Side-chain preferences of a nanobody designed against Immunity protein 8

The starting design is a nanobody (VHH) modelled against Immunity protein 8 from Bacteroidota, which it meets with all three complementarity-determining regions (CDRs) and part of its framework.

Target sequence: MEDLIERVWEHSQNNPEGFTLNLETLRPVKFGISVAYFETQNSHDKESLEKVISHALRHEKIVGGWLNYGNGKFYFDSVRIFKNSELEEAIEFAKDNEQLKIYDLTNLKEINIAKG

Starting design: QVQLVETGGGLVQPGGSLRLSCTASGFTDGGYMDNWVRQAPGKGLEWLSGIITGTGKPYYADSVKGRFTISRDNAKNTLYLQMNSLQPDDTAVYFCARSEQTGYARRYDYWGQGTQVTVSS

Folding the sequences together gives this model.
Amino acid sequence: MEDLIERVWEHSQNNPEGFTLNLETLRPVKFGISVAYFETQNSHDKESLEKVISHALRHEKIVGGWLNYGNGKFYFDSVRIFKNSELEEAIEFAKDNEQLKIYDLTNLKEINIAKG
Amino acid sequence: QVQLVETGGGLVQPGGSLRLSCTASGFTDGGYMDNWVRQAPGKGLEWLSGIITGTGKPYYADSVKGRFTISRDNAKNTLYLQMNSLQPDDTAVYFCARSEQTGYARRYDYWGQGTQVTVSS
């Protein structure tokens, strides 16, 4: 656990633009639509990263990281990956997890979850 | 009409120093990350450093920590990379690249044309 936390933390230092990482292979996930779980929101330090990794290991074993340009904080999420053909399922999962945005890894595009 | 223009490349001896500049024009106000990325002959792109335009918070790849320093002059809309202790392995075309706010994957939305840095005796 501590070794994995340090590996993911180091990965974030070298990938400040963002990443999606498979925790079993330590390789990038390059395809699909990424949606964060509600339980891991606002995770931007090592203590919360441990919780994110623990959650991911019980679920999809995938961690996403992104940099908020507004506040300079790097955030970690436990994520679920949907096929691009499953966009409607991804949107519904996002709503169930109170996510305002989801990310299309295949096309490198942010998708806003409509409120209006 | 947006544009990124790199300058400052050239030939330098091993152990030498060089400062690259990148001037941005035509962009709207907003949050960006400005990056330096290089491509050595026959190799892929390597991210070196980035800086958030709003906060000025810098980031470095492990391979250049302690040798390279990224900075911005906001009044001139100019990004800098100070490169010290250069070695032959630093020989590459160096690009300035700007990213809009994205998540979960690295993407560069705007690119300069690149400037050649050659480190050789």
């Amino acid at each position: 656990m501590e070794d994995l936390i340090e590996r993911v933390w180091e990965h974030s230092q070298n990938n400040p633009e963002g990443f999606t990482l498979n925790l079993e292979t330590l390789r990038p996930v390059k395809f699909g639509i990424s949606v964060a779980y509600f339980e891991t929101q606002n995770s931007h330090d090592k203590e919360s990263l441990e919780k994110v990794i623990s959650h991911a290991l019980r679920h999809e074993k995938i961690v996403g990281g992104w940099l908020n340009y507004g506040n300079g904080k790097f955030y970690f999420d436990s994520v679920r990956i949907f096929k691009n053909s499953e966009l409607e399922e991804a949107i519904e999962f996002a709503k169930d997890n109170e996510q305002l945005k989801i990310y299309d890894l295949t096309n490198l595009k942010e998708i806003n979850i409509a409120k209006g | 009409q947006v544009q990124l223009v790199e300058t400052g490349g050239g030939l330098v001896q091993p152990g030498g120093s060089l400062r690259l500049s990148c001037t941005a024009s035509g962009f709207t106000d907003g949050g960006y990350m400005d990056n330096w990325v290089r491509q050595a002959p026959g190799k892929g792109l390597e991210w070196l450093s980035g800086i958030i335009t709003g906060t000025g918070k810098p980031y470095y790849a492990d391979s250049v920590k302690g040798r390279f320093t990224i900075s911005r002059d906001n009044a001139k809309n100019t990004l800098y990379l100070q490169m010290n202790s250069l070695q032959p392995d630093d020989t590459a075309v160096y690009f300035c690249a700007r990213s809009e706010q994205t998540g979960y994957a690295r993407r560069y939305d705007y690119w300069g044309q690149g400037t050649q840095v050659t480190v050789s005796s």

Residues are numbered sequentially along each chain, not by an antibody scheme. The binder's M33 in CDR1 and its I52 and Y59 in CDR2 cover a patch formed by target P16, L67 and Y69, while framework residues W47 and D62 meet target N14. From CDR3, Y104 lies against the target's strands, R106 reaches target E17, and R107 reaches target L108. All structures and binding outcomes here are computed rather than measured. Each candidate adds one mutation to the current lead, initially the starting design.

The first candidate changes Y to K at position 104. The tyrosine rests on target G64, G65, W66, D77 and Y103, hydrogen-bonds to D77, and pairs its backbone with target F19 and T20. Per the model, the mutation probably impairs recognition of the target. No reliable pose emerges, but a flexible, charged chain is plausibly a poor substitute for a flat ring lying over glycines.

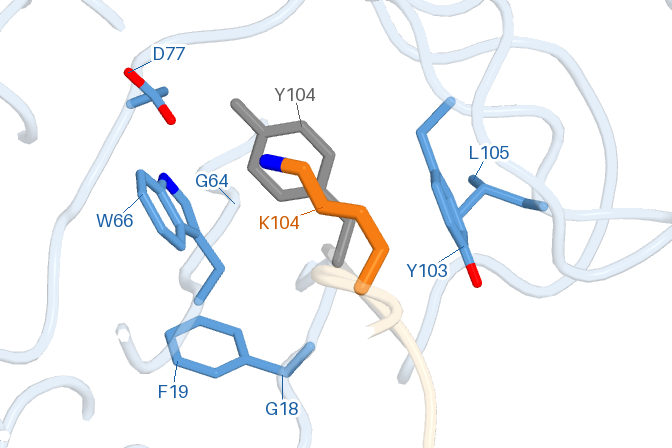
Y to K at position 104 near target G64, W66 and D77, with the old side chain in gray, the new one in orange and target residues in blue. Dashes in these pictures mark polar contacts in a single prediction; the text follows the consensus of the predictions, so the two can differ.

Changing Y to M at position 104 replaces the same ring on target G64 to W66 with a nonpolar chain. Predicted binding strength seems lower than for the current lead. The methionine cannot be placed with confidence, though the result suggests that hydrophobicity alone is not enough here.

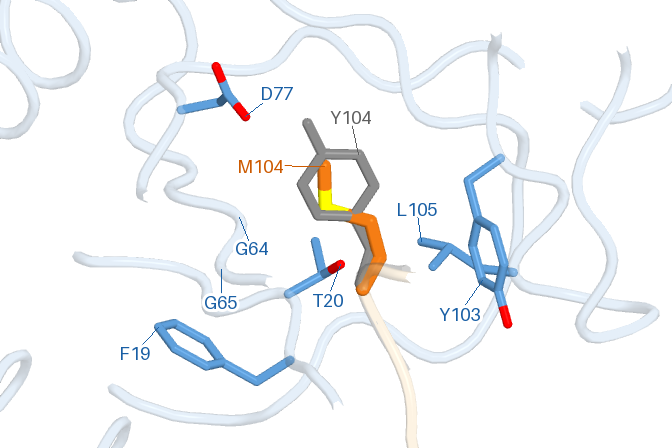
Y to M at position 104, with target G64, G65 and D77.

The next mutation is R to P at position 106, where the arginine hydrogen-bonds to target N15 and leans on E17. With proline present, the binder's hold is expected to tighten, and this candidate becomes the current lead. Proline only grazes target E17, G18 and L108, but binder Y108 now settles against E17. The benefit may come from a more constrained CDR3.

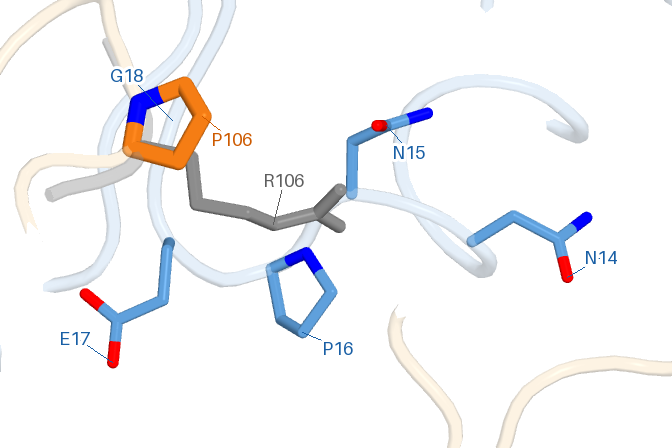
R to P at position 106, with target N15, E17 and G18.

Changing P to F at position 106 puts an aromatic ring where proline skims target E17, G18 and L108. This candidate is predicted to underperform the current lead by a wide margin. Its pose is uncertain; added bulk and the loss of proline's backbone restraint are both possible causes.

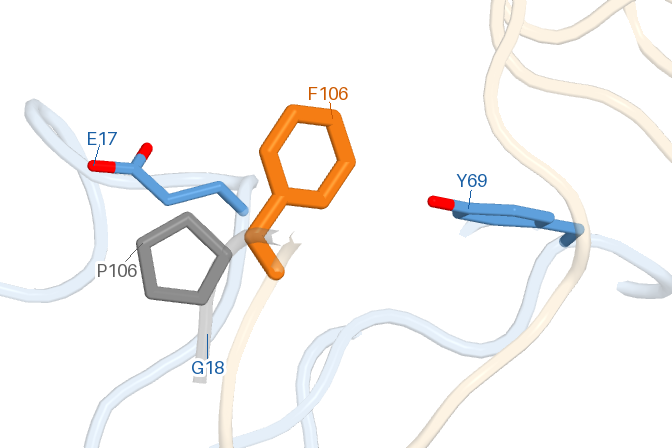
P to F at position 106, with target E17, G18 and Y69.

In CDR1, M to Y at position 33 replaces a side chain nestled among target P16, E17, L67 and Y69. In silico, this should sharply lower affinity. The model offers no dependable geometry, but this largely nonpolar patch may accommodate a hydroxyl poorly.

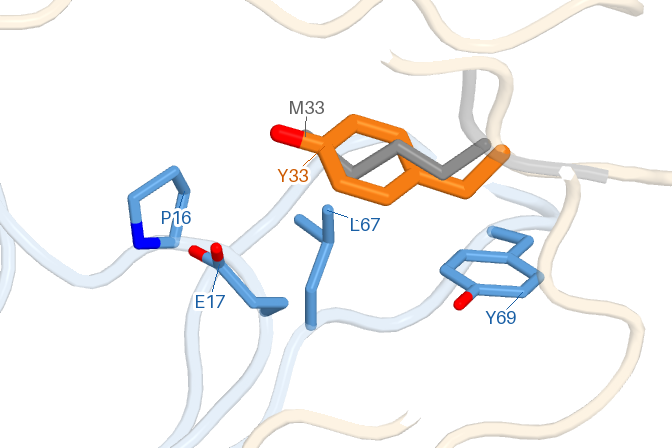
M to Y at position 33, with target P16, E17, L67 and Y69.

In CDR2, T to I at position 55 alters a residue in only glancing contact with target Y69 and G70. According to the model, recognition probably improves greatly, and the mutation joins P106 in the current lead. Isoleucine packs against target N71, so a larger, nonpolar branched side chain appears to fit this target loop better.

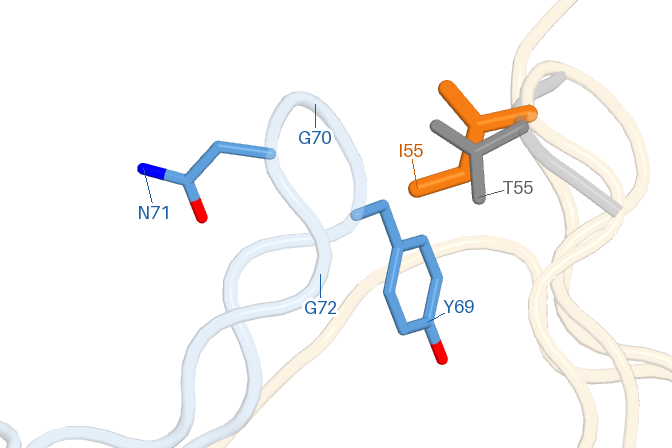
T to I at position 55, with target Y69, G70 and N71.

Changing Y to F at position 104 keeps the ring that lies on target G64 to W66 and removes its hydroxyl. Computed binding strength seems far lower than for the current lead. Phenylalanine retains the backbone bonds and packing, and even reaches target S34 and V79. However, the hydrogen bond to target D77 disappears, as does binder N35's packing against target E17. The hydroxyl's bond to D77 is probably an important part of what tyrosine supplies.

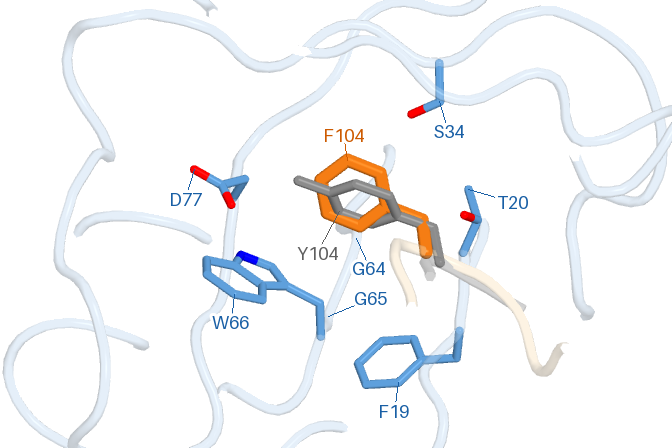
Y to F at position 104, with target S34, W66 and D77.

Another candidate changes I to N at position 55, where isoleucine rests against target N71. With asparagine in place, the modelled hold loosens considerably. The new contacts cannot be assigned reliably, but both asparagine and threonine rank well below isoleucine, suggesting a preference for nonpolar surface here.

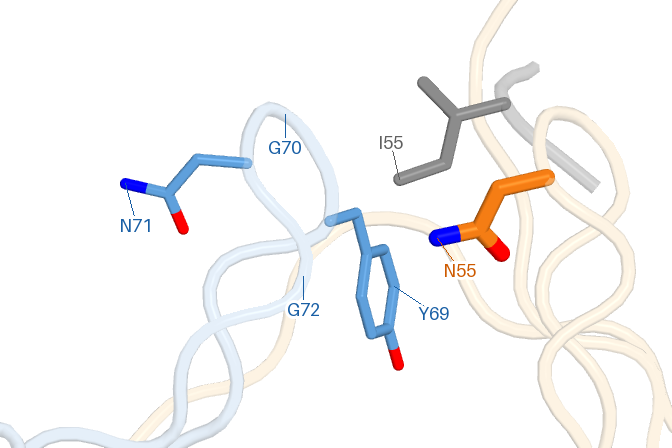
I to N at position 55, with target G70, N71 and G72.

Changing I to H at position 52 replaces a side chain lying against target L67 and Y69. In the predictions, this candidate falls far behind the current lead. Histidine keeps only the Y69 contact. Binder M33 also loses target L67, and binder K57 loses its hydrogen bond and packing with target G72, although binder I55 now touches G72. The polar ring seems to unsettle its neighbours.

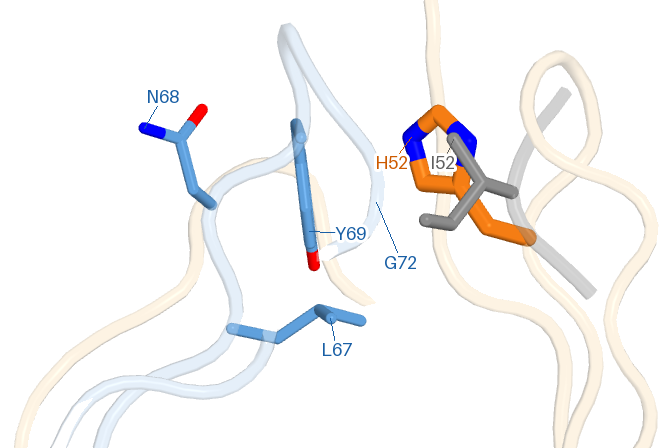
I to H at position 52, with target L67, Y69 and G72.

With I to M at position 52, the residue facing target L67 and Y69 stays nonpolar but becomes unbranched. By computation, affinity should drop steeply. Methionine keeps both contacts and adds target G72, against which binder K57 no longer packs. These small shifts do not readily explain so large an effect; isoleucine's compact shape may matter.

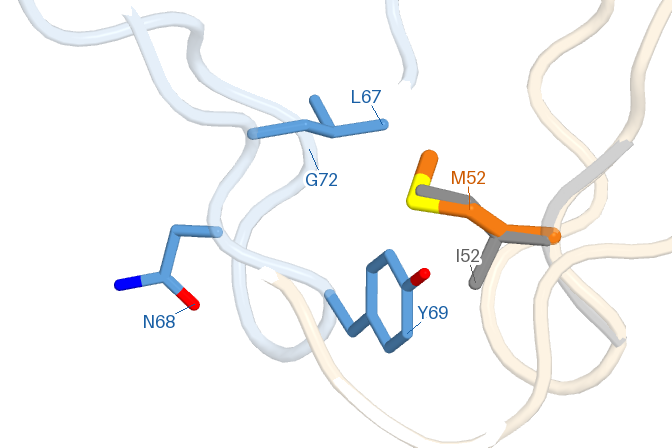
I to M at position 52, with target L67, Y69 and G72.

Changing Y to N at position 104 puts a short amide in place of the ring that spans target G64 to W66 and bonds to D77. Per the model, recognition is probably severely impaired. No trustworthy pose is available, but asparagine is presumably too short to cover the strand and reach D77.

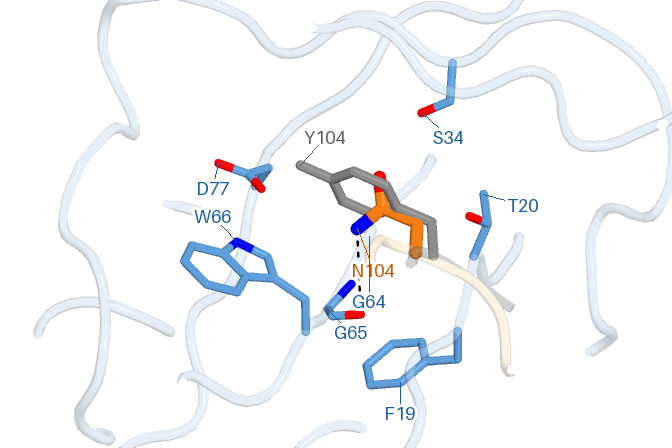
Y to N at position 104, with target G64, W66 and D77.

Next comes M to F at position 33, where methionine contacts target P16, E17, L67 and Y69. Predicted binding strength seems about level with the current lead, which keeps methionine. Phenylalanine touches the same residues, although binder N35 stops packing against target E17. A ring evidently can fit, which points to the hydroxyl as tyrosine's likely problem at this position.

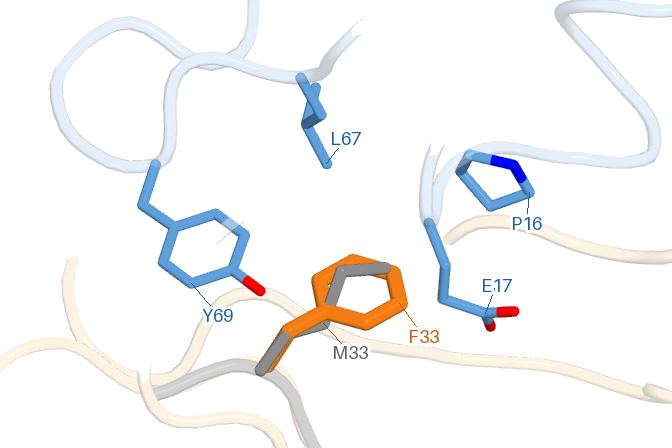
M to F at position 33, with target P16, E17, L67 and Y69.

Changing R to M at position 107 replaces an arginine that lies against target L108 and hydrogen-bonds to its backbone. With methionine there, the binder's hold is expected to loosen. The new side chain merely brushes L108 and cannot donate a hydrogen bond, which probably accounts for the decline.

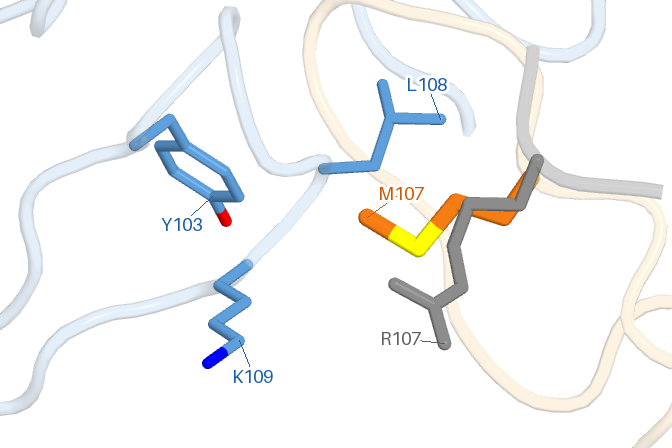
R to M at position 107, with target Y103, L108 and K109.

The mutation M to N at position 33 brings an amide to the site where methionine meets target P16, E17, L67 and Y69. This candidate is computed to trail the current lead by a long way. Asparagine hydrogen-bonds to E17 and contacts E17 and Y69, but gives up P16 and L67. The polar bond apparently cannot repay the lost nonpolar packing.

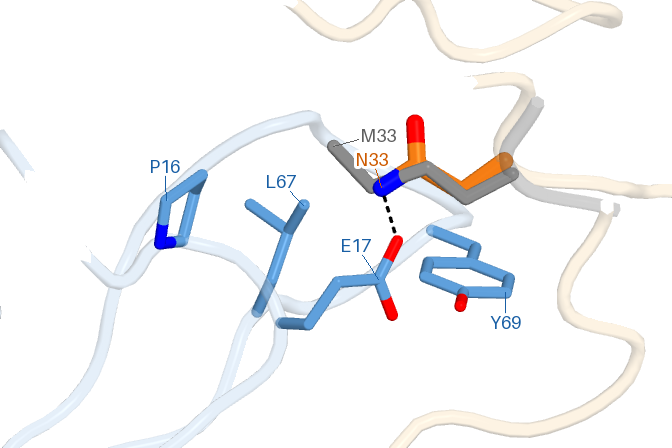
M to N at position 33, with target P16, E17, L67 and Y69.

Changing Y to Q at position 104 substitutes a longer amide than asparagine for the ring beside target W66, D77 and Y103. In silico, this should lower affinity substantially. Glutamine preserves the backbone bonds and hydrogen-bonds to target S34, but packs only against G64 and misses D77. Binder R107 also loses its bond to target L108. Backbone pairing thus seems insufficient without the tyrosine side chain.

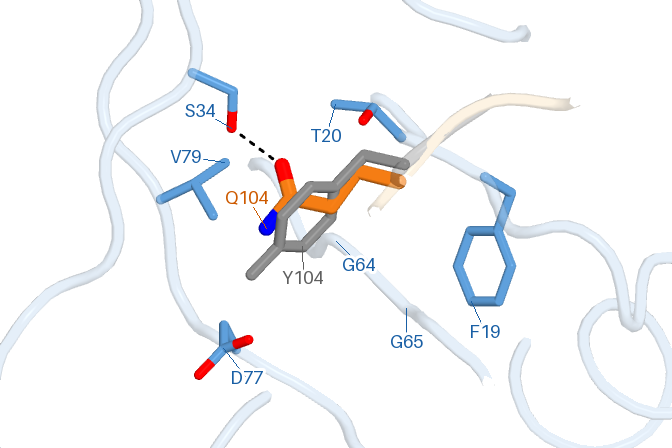
Y to Q at position 104, with target S34, G64 and D77.

In CDR1, G to T at position 31 adds a side chain where glycine scarcely reaches target Y69. The model indicates that this probably enhances recognition, and the mutation is carried into the current lead. Threonine rests against Y69, and binder D62 gains packing with target N14. Covering more of the Y69 side chain is a plausible source of the gain.

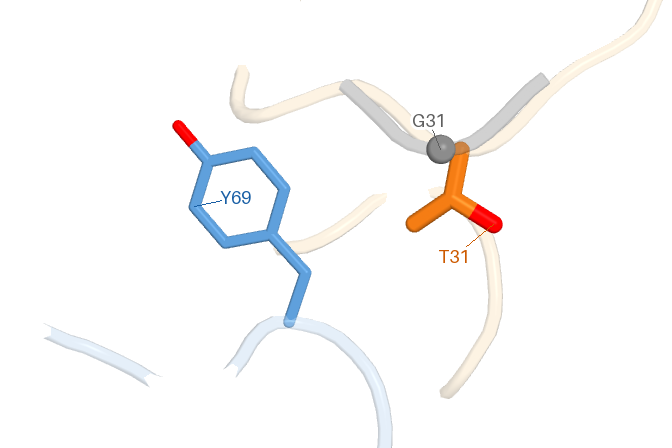
G to T at position 31, with target Y69.

Changing I to E at position 52 places a carboxylate where isoleucine meets target L67 and Y69. Modelled binding strength seems far lower than for the current lead. Glutamate leaves both residues and only skims target G72. Binder K57 loses its contacts with G72, and binder D62 its packing against target N14. A charge probably suits this hydrophobic patch poorly.

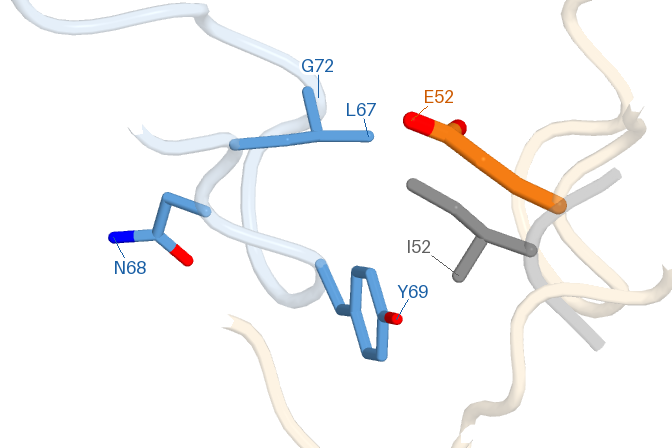
I to E at position 52, with target L67, Y69 and G72.

The best design of the series combines G to T at position 31, T to I at position 55 and R to P at position 106. It ranks far above the starting design in predicted binding, and its interface is modelled with confidence.

Final design: QVQLVETGGGLVQPGGSLRLSCTASGFTDGTYMDNWVRQAPGKGLEWLSGIITGIGKPYYADSVKGRFTISRDNAKNTLYLQMNSLQPDDTAVYFCARSEQTGYAPRYDYWGQGTQVTVSS

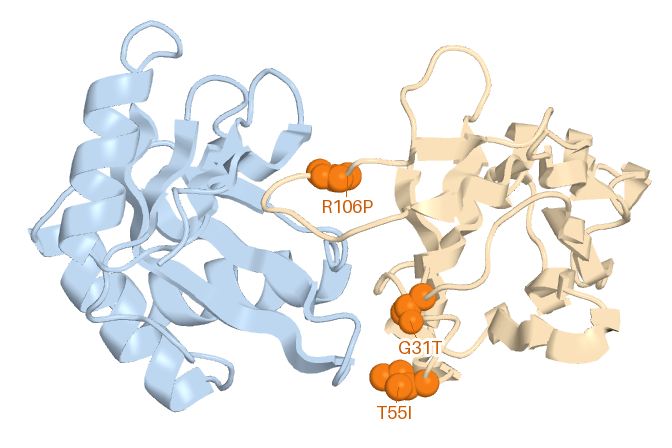
The whole final complex, with the target in pale blue, the binder in pale orange and the side chains that differ from the start as orange spheres.

Against this target, the predictions favor a tyrosine at binder position 104, with its ring over target G64 to W66 and its hydroxyl available to D77. Lysine, methionine, both amides and even phenylalanine fall short. Nearby in CDR3, they favor proline over arginine or phenylalanine at 106, and an arginine at 107 that can bond to the backbone of target L108.

Around target P16, L67 and Y69, the predictions favor well-fitted nonpolar side chains. Binder position 33 accepts methionine or phenylalanine, whereas tyrosine and asparagine are best avoided. Position 52 prefers isoleucine to histidine, glutamate and even methionine. At the edge of this patch, the favored residues are isoleucine at 55 against target N71 and threonine at 31 against target Y69, each turning a glancing contact into closer packing.